# Changing a minibinder at the SH3 domain of Rho GTPase-activating protein 9

The starting design is a helical minibinder of 94 residues that lays its third helix across the strands of the SH3 domain of human Rho GTPase-activating protein 9.

Target sequence: PRGSQLCALYAFTYTGADGQQVSLAEGDRFLLLRKTNSDWWLARRLEAPSTSRPIFVPAAYMIEESI

Starting design: SMTIKEMIQKLIDLLEEYLEKLEGGSKDAEELLKKLAKDFKEGKQSDMGIKMGLEQVAVEIIEKAEDDEELVEEVEEEGLGLVDEIFEKIAAEN

Structure prediction before any mutation:
């Protein structure tokens, strides 16, 4: 499915709600799923099929690229 | 009117029902939901943290439901609707 894509401007690491570490690298790309929080957006990695769970990414670290 | 805690519990219950309706299930979503329910009962995460995790579960169910349009619509309208209501109430009481 098509939608807005995100590109991370900065690296960032945090512990997700499942207790597992979520790591972002500069340049990581995501499919934007929801903007329900001004600080955190829900997204899924575009080219990492081993990460099946949508994750939250810090909105301020993202550039949104329309498709 | 429901409290934030009552709304969160309702959302947990709804997500459990959605997982039962999900063809093929989702081990990952089930595990996250169980952890969130436990953390919620024990007070180990903030209401906002729990809400964010429950939102992840809801979206994972939608994605795995794919062609089950009835389940997708139910989760989107009822489940994610409640997620948004919880966020608004947390923000209003902050």
């Amino acid at each position: 499915p098509r939608g807005s894509q995100l590109c991370a401007l900065y690296a960032f690491t945090y512990t997700g709600a499942d207790g597992q570490q979520v790591s972002l690298a500069e340049g990581d790309r995501f499919l934007l799923l929801r903007k329900t929080n001004s600080d955190w957006w829900l997204a899924r990695r575009l080219e990492a099929p081993s990460t099946s769970r949508p994750i939250f990414v810090p909105a301020a670290y993202m550039i949104e690229e329309s498709i | 009117s429901m409290t934030i805690k009552e709304m969160i519990q309702k959302l947990i219950d709804l997500l459990e029902e959605y997982l039962e309706k999900l063809e093929g299930g989702s081990k990952d979503a089930e595990e996250l939901l169980k952890k969130l329910a436990k953390d919620f009962k024990e007070g180990k995460q903030s209401d906002m943290g729990i809400k964010m995790g429950l939102e992840q579960v809801a979206v994972e169910i939608i994605e795995k439901a794919e062609d089950d349009e009835e389940l997708v619509e139910e989760v989107e309208e009822e489940g994610l609707g409640l997620v948004d209501e919880i966020f608004e109430k947390i923000a209003a009481e902050n």

On helix 3, binder M52, Q56 and V59 cover a nonpolar patch made of target W40, L42, P54 and F56. Around it, binder E55, E60 and E63 form salt bridges with target R34, R53 and R44, respectively. Helix 2 brings D28, L32 and K35 to the target loops bearing A17, D18 and R53. On helix 4, L80 and D84 meet target R34, and F87 rests against target N37.

All structures here are computed, and every effect on binding is a prediction rather than a measurement. Each variant is made from the best design so far, called the parent, and compared with it.

## L80W

What happens when L80 on helix 4 becomes tryptophan?

The variant is expected to be a much weaker binder. L80 lies against target R34, whereas with W80 the binder cannot be placed reliably on the target. The large indole ring may not fit where leucine does, though no dependable contacts are available to confirm this. L80 stays.

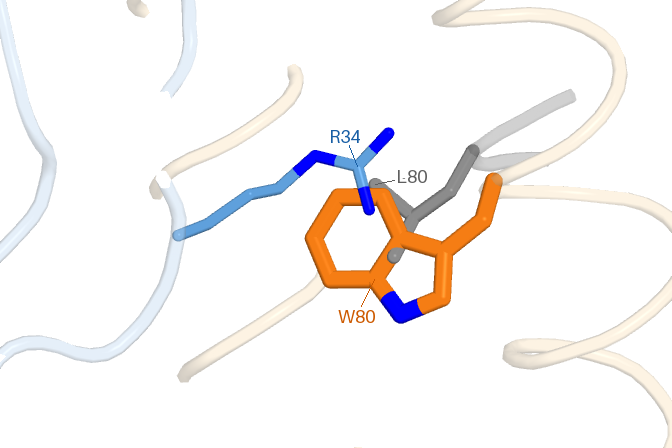
L80W is shown beside target R34, with the old side chain gray, the new one orange and the target residue blue. In every panel, a dashed line is a polar contact in that particular model; only those that persist from model to model count as bonds in the text.

## L32Y

How does tyrosine fare in place of L32 on helix 2?

A stronger binder is expected, and L32Y is carried forward. Leucine touches target A17, D18 and R53, and tyrosine retains D18 and R53. Helix 3 adjusts too: binder V59 and E63 reach target L33, E60 trades its salt bridge with target R53 for contact with target P54, and M52 leaves target W40. The benefit may come from this resettling or from an aromatic ring lying against arginine.

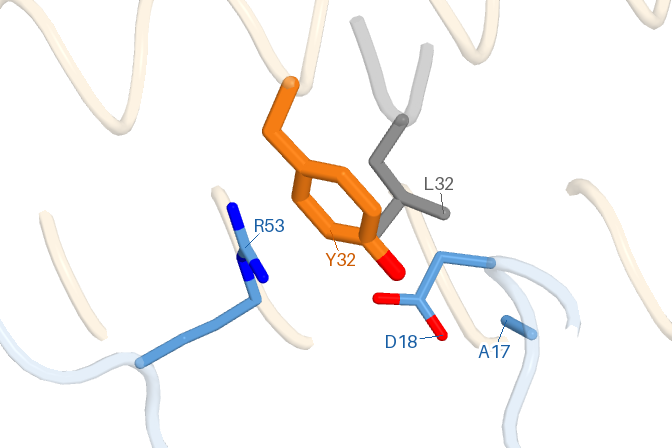
L32Y is shown with target A17, D18 and R53.

## K64E

What follows from reversing the charge of K64 on helix 3?

Predicted binding is about the same. K64 sits near the similarly charged target R44, and glutamate removes that pairing without forming a lasting contact of its own. The repulsion probably costs little to begin with. The parent keeps K64.

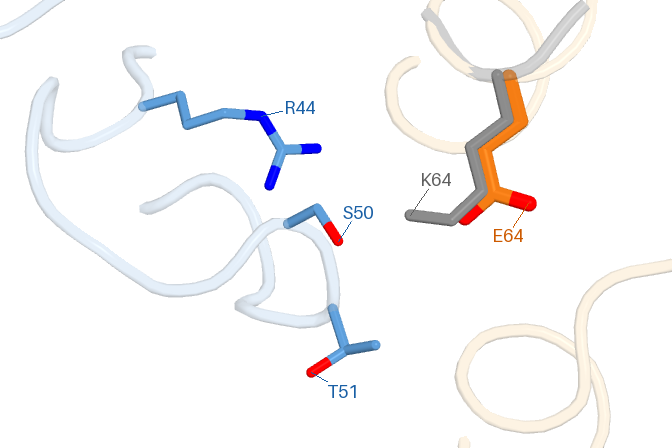
K64E is shown with target R44, S50 and T51.

## D28H

What does histidine do in place of D28 on helix 2?

It is expected to give a far weaker binder, so D28 remains. The aspartate only grazes target T51 and R53, yet the histidine variant has no trustworthy bound arrangement. Losing a negative charge near arginine could contribute, but such light contacts do not explain so large an effect.

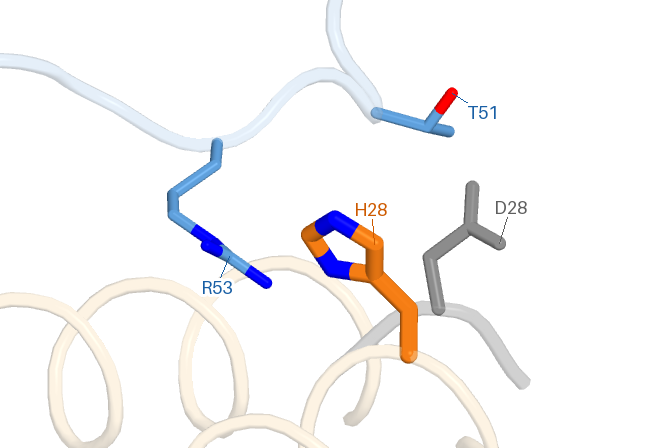
D28H is shown with target T51 and R53.

## Q45P

How does the design respond to proline at Q45, in a binder loop?

This variant is expected to be a weaker binder and is set aside. Q45 leans on target A17 and hydrogen-bonds to its backbone, while P45 makes no persistent contact. Proline cannot donate a hydrogen bond and restricts the loop's shape, either of which could account for the loss.

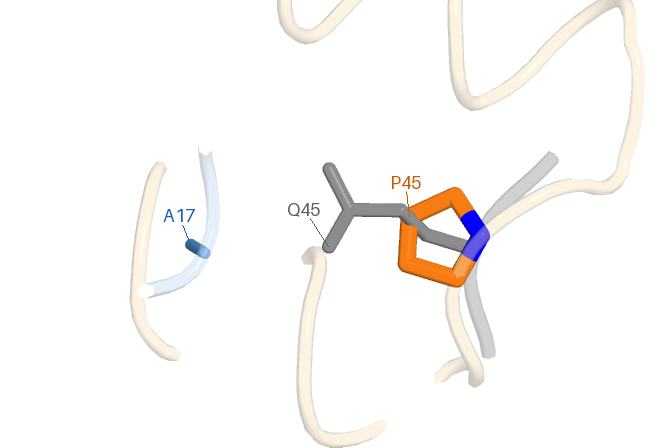
Q45P is shown with target A17.

## E55W

What is the effect of replacing E55 on helix 3 with tryptophan?

The expected result is a much weaker binder. E55 forms a salt bridge with target R34, hydrogen-bonds to target T36 and lies against target F56. With W55, the binder's placement becomes uncertain. Removing the charge while adding a bulky ring probably disrupts this polar site, and the parent keeps E55.

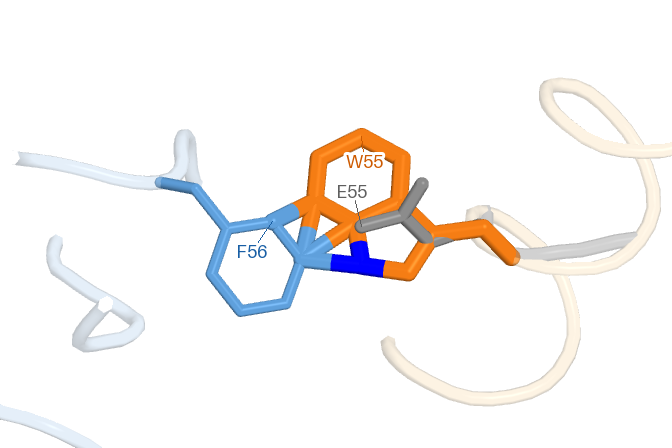
E55W is shown with target F56, with the old binder overlaid on the new pose.

## Q56I

How does isoleucine compare with Q56 on helix 3?

The variant is expected to be a stronger binder. Glutamine hydrogen-bonds to the backbone of target P54 and touches target F56. Isoleucine gives up that bond but nestles among target L42, R53, P54 and F56, and binder E60 regains its salt bridge with target R53. In this parent, those gains plausibly outweigh the losses, which include binder Q45's hydrogen bond to target A17. The parent now carries L32Y/Q56I.

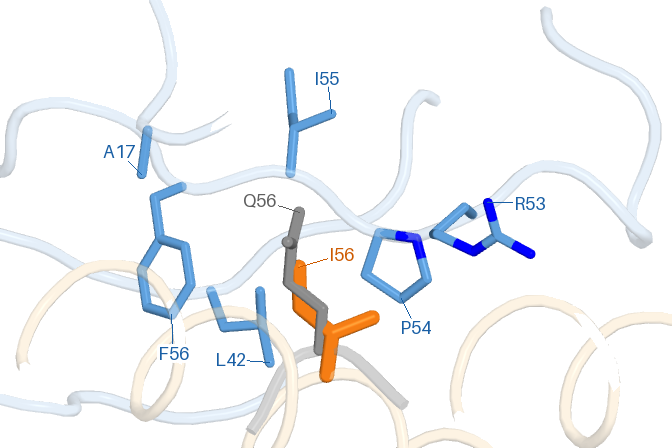
Q56I is shown with target A17, L42, R53, P54, I55 and F56.

## D28E/I56Q

What if D28 lengthens to glutamate while I56 returns to glutamine?

Binding is expected to be essentially unchanged, and the parent stands. Position 28 exchanges a backbone hydrogen bond with target R53 for contact with target T51. Binder Q56 and Q45 recover their hydrogen bonds to the target backbone, while E60 loses its salt bridge. Gains and losses may cancel, but this variant alone cannot separate the two changes.

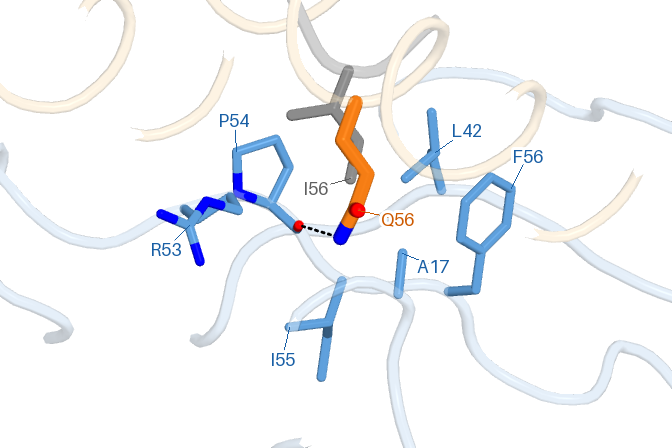
I56Q is shown with target A17, L42, R53, P54, I55 and F56.

## D28Y/L80E

What comes of pairing tyrosine at D28 with glutamate at L80?

Together they are expected to make a far weaker binder, and neither is kept. Y28 touches target R53 and hydrogen-bonds to target D18, replacing the backbone hydrogen bond with R53. E80 stays against target R34, as leucine does, and adds salt bridges to target R2 and R34. Meanwhile, binder Y32 loses target R53 and I56 loses target L42. The new polar contacts may not repay the cost of shedding water, but neither change can be blamed alone.

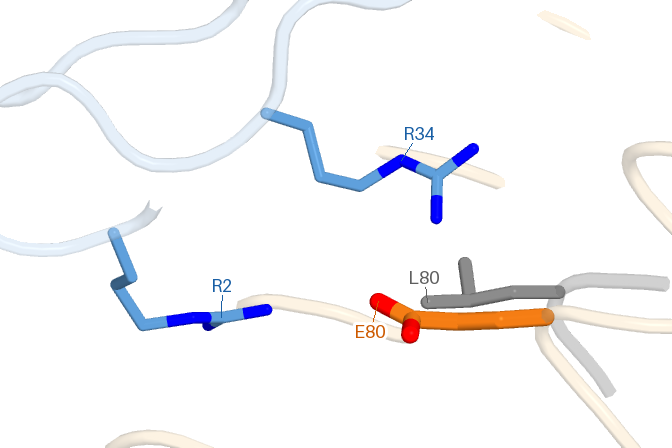
L80E is shown with target R2 and R34.

## M48F

What does phenylalanine do in place of M48 on helix 3?

A weaker binder is expected, so M48 stays. Neither side chain holds a contact with the target. Elsewhere, binder I56 slips off target L42, and binder Y32 and K35 replace Q45 against target D18. The effect may be indirect, as the contacts offer no clear explanation.

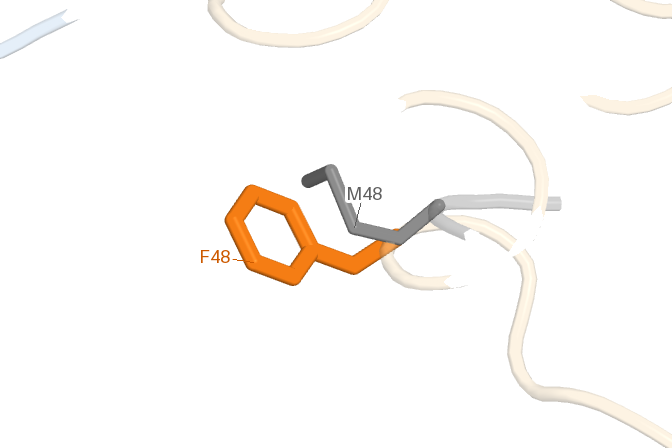
M48F is shown with no target residue near enough to draw.

## D28E

How does glutamate at D28 fare on its own?

It is expected to yield a weaker binder and is not adopted. The backbone hydrogen bond with target R53 disappears, leaving E28 just brushing target T51 and R53. Binder E60 also loses its salt bridge to R53, although E63 gains one with target R2. The longer side chain may unsettle the area around R53. Since D28E/I56Q is neutral, the effects at positions 28 and 56 do not appear simply to add.

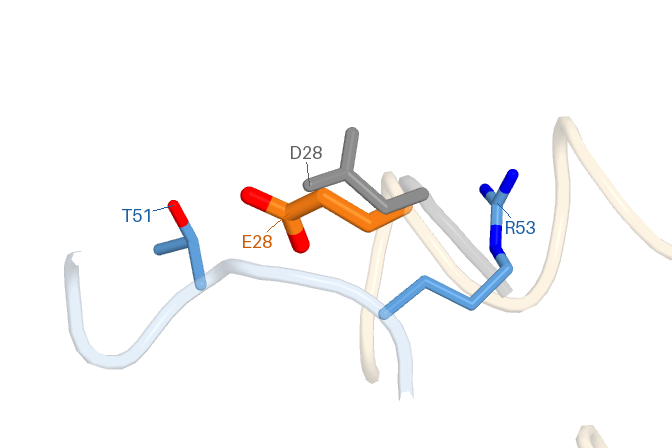
D28E is shown with target T51 and R53.

## E55Y/V59W

What happens when helix 3 takes tyrosine at E55 and tryptophan at V59?

The variant is expected to be a weaker binder, leaving the parent in place. Y55 offers target R34 a hydrogen bond instead of a salt bridge and no longer hydrogen-bonds to target T36. W59 keeps valine's contacts with target L33 and L42 and adds R34, while binder I56 loses target L42. Lost charge or crowding could be responsible, and the two changes cannot be told apart here.

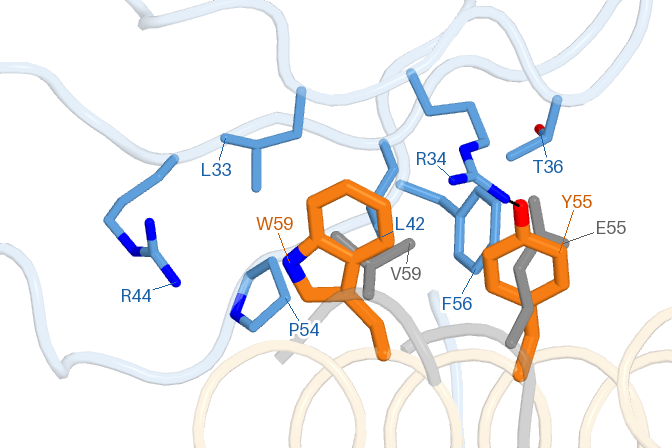
E55Y/V59W is shown with target L33, R34, T36, L42, R44, P54 and F56.

## Y32L/K44N

What if Y32 returns to leucine while K44, in a binder loop, becomes asparagine?

This variant is expected to be a much stronger binder, and it becomes the parent. Y32 touches only target R53, whereas L32 also reaches target D18. Binder position 44 has no lasting contact before or after, but neighboring Q45 regains its hydrogen bond to target A17. Binder K35 returns to target D18 and M52 to target W40, while I56 loses target L42 and V59 loses target L33.

Asparagine might reshape the loop or help by removing positive charge from a binder facing arginines. Still, K44N is not tested alone and tyrosine is favored in an earlier parent, so the credit belongs to the pair.

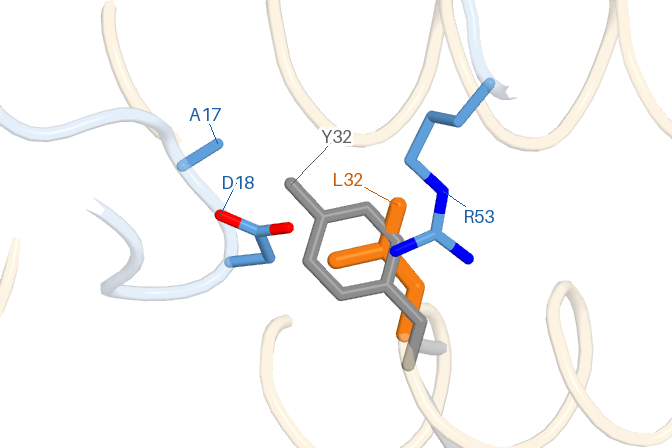
Y32L is shown with target A17, D18 and R53, with the old binder overlaid on the new pose.

## F87L

How does leucine compare with F87 on helix 4?

A slightly weaker binder is expected, and F87 is retained. Both side chains rest on target T36 and N37. The smaller leucine may cover that loop a little less fully.

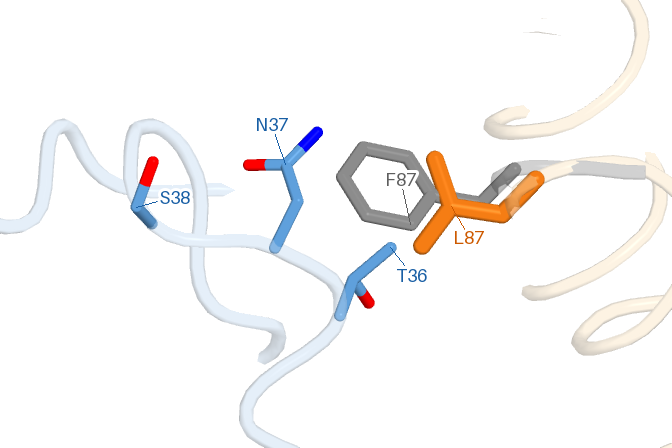
F87L is shown with target T36, N37 and S38.

## The resulting design

The best design overall is the one produced by Y32L/K44N. It differs from the start by K44N/Q56I, has a confidently modeled interface and is expected to be a much stronger binder than the starting design.

Final design: SMTIKEMIQKLIDLLEEYLEKLEGGSKDAEELLKKLAKDFKEGNQSDMGIKMGLEIVAVEIIEKAEDDEELVEEVEEEGLGLVDEIFEKIAAEN

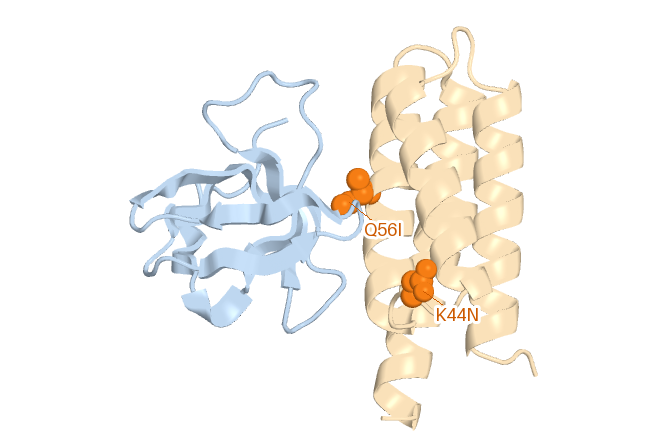
The whole final complex is shown with the target pale blue, the binder pale orange and the side chains that differ from the start as orange spheres.

## What this target wants from a binder

The predictions favor a nonpolar center of moderately sized side chains: binder M52, I56 and V59 over target W40, L42, P54 and F56. Isoleucine's advantage over glutamine at 56 appears to depend on the rest of the design. Around this center they favor acids facing arginines, with binder E55 and D84 at target R34, E60 at target R53 and E63 at target R44.

On the flanks, the favored binder keeps a short aspartate at 28, glutamine at 45 to bond with the target backbone, leucine at 80 and, narrowly, phenylalanine at 87. Binder L32 and K35 meet target D18. Tyrosine also serves at 32, but the best prediction pairs leucine there with N44.

The predictions disfavor proline at 45 and the variants with new aromatic rings at 28, 48, 55, 59 or 80, though 59 is changed only alongside 55. They also caution against adding salt bridges at the expense of existing contacts, since both variants that reach target R2 are expected to be weaker binders.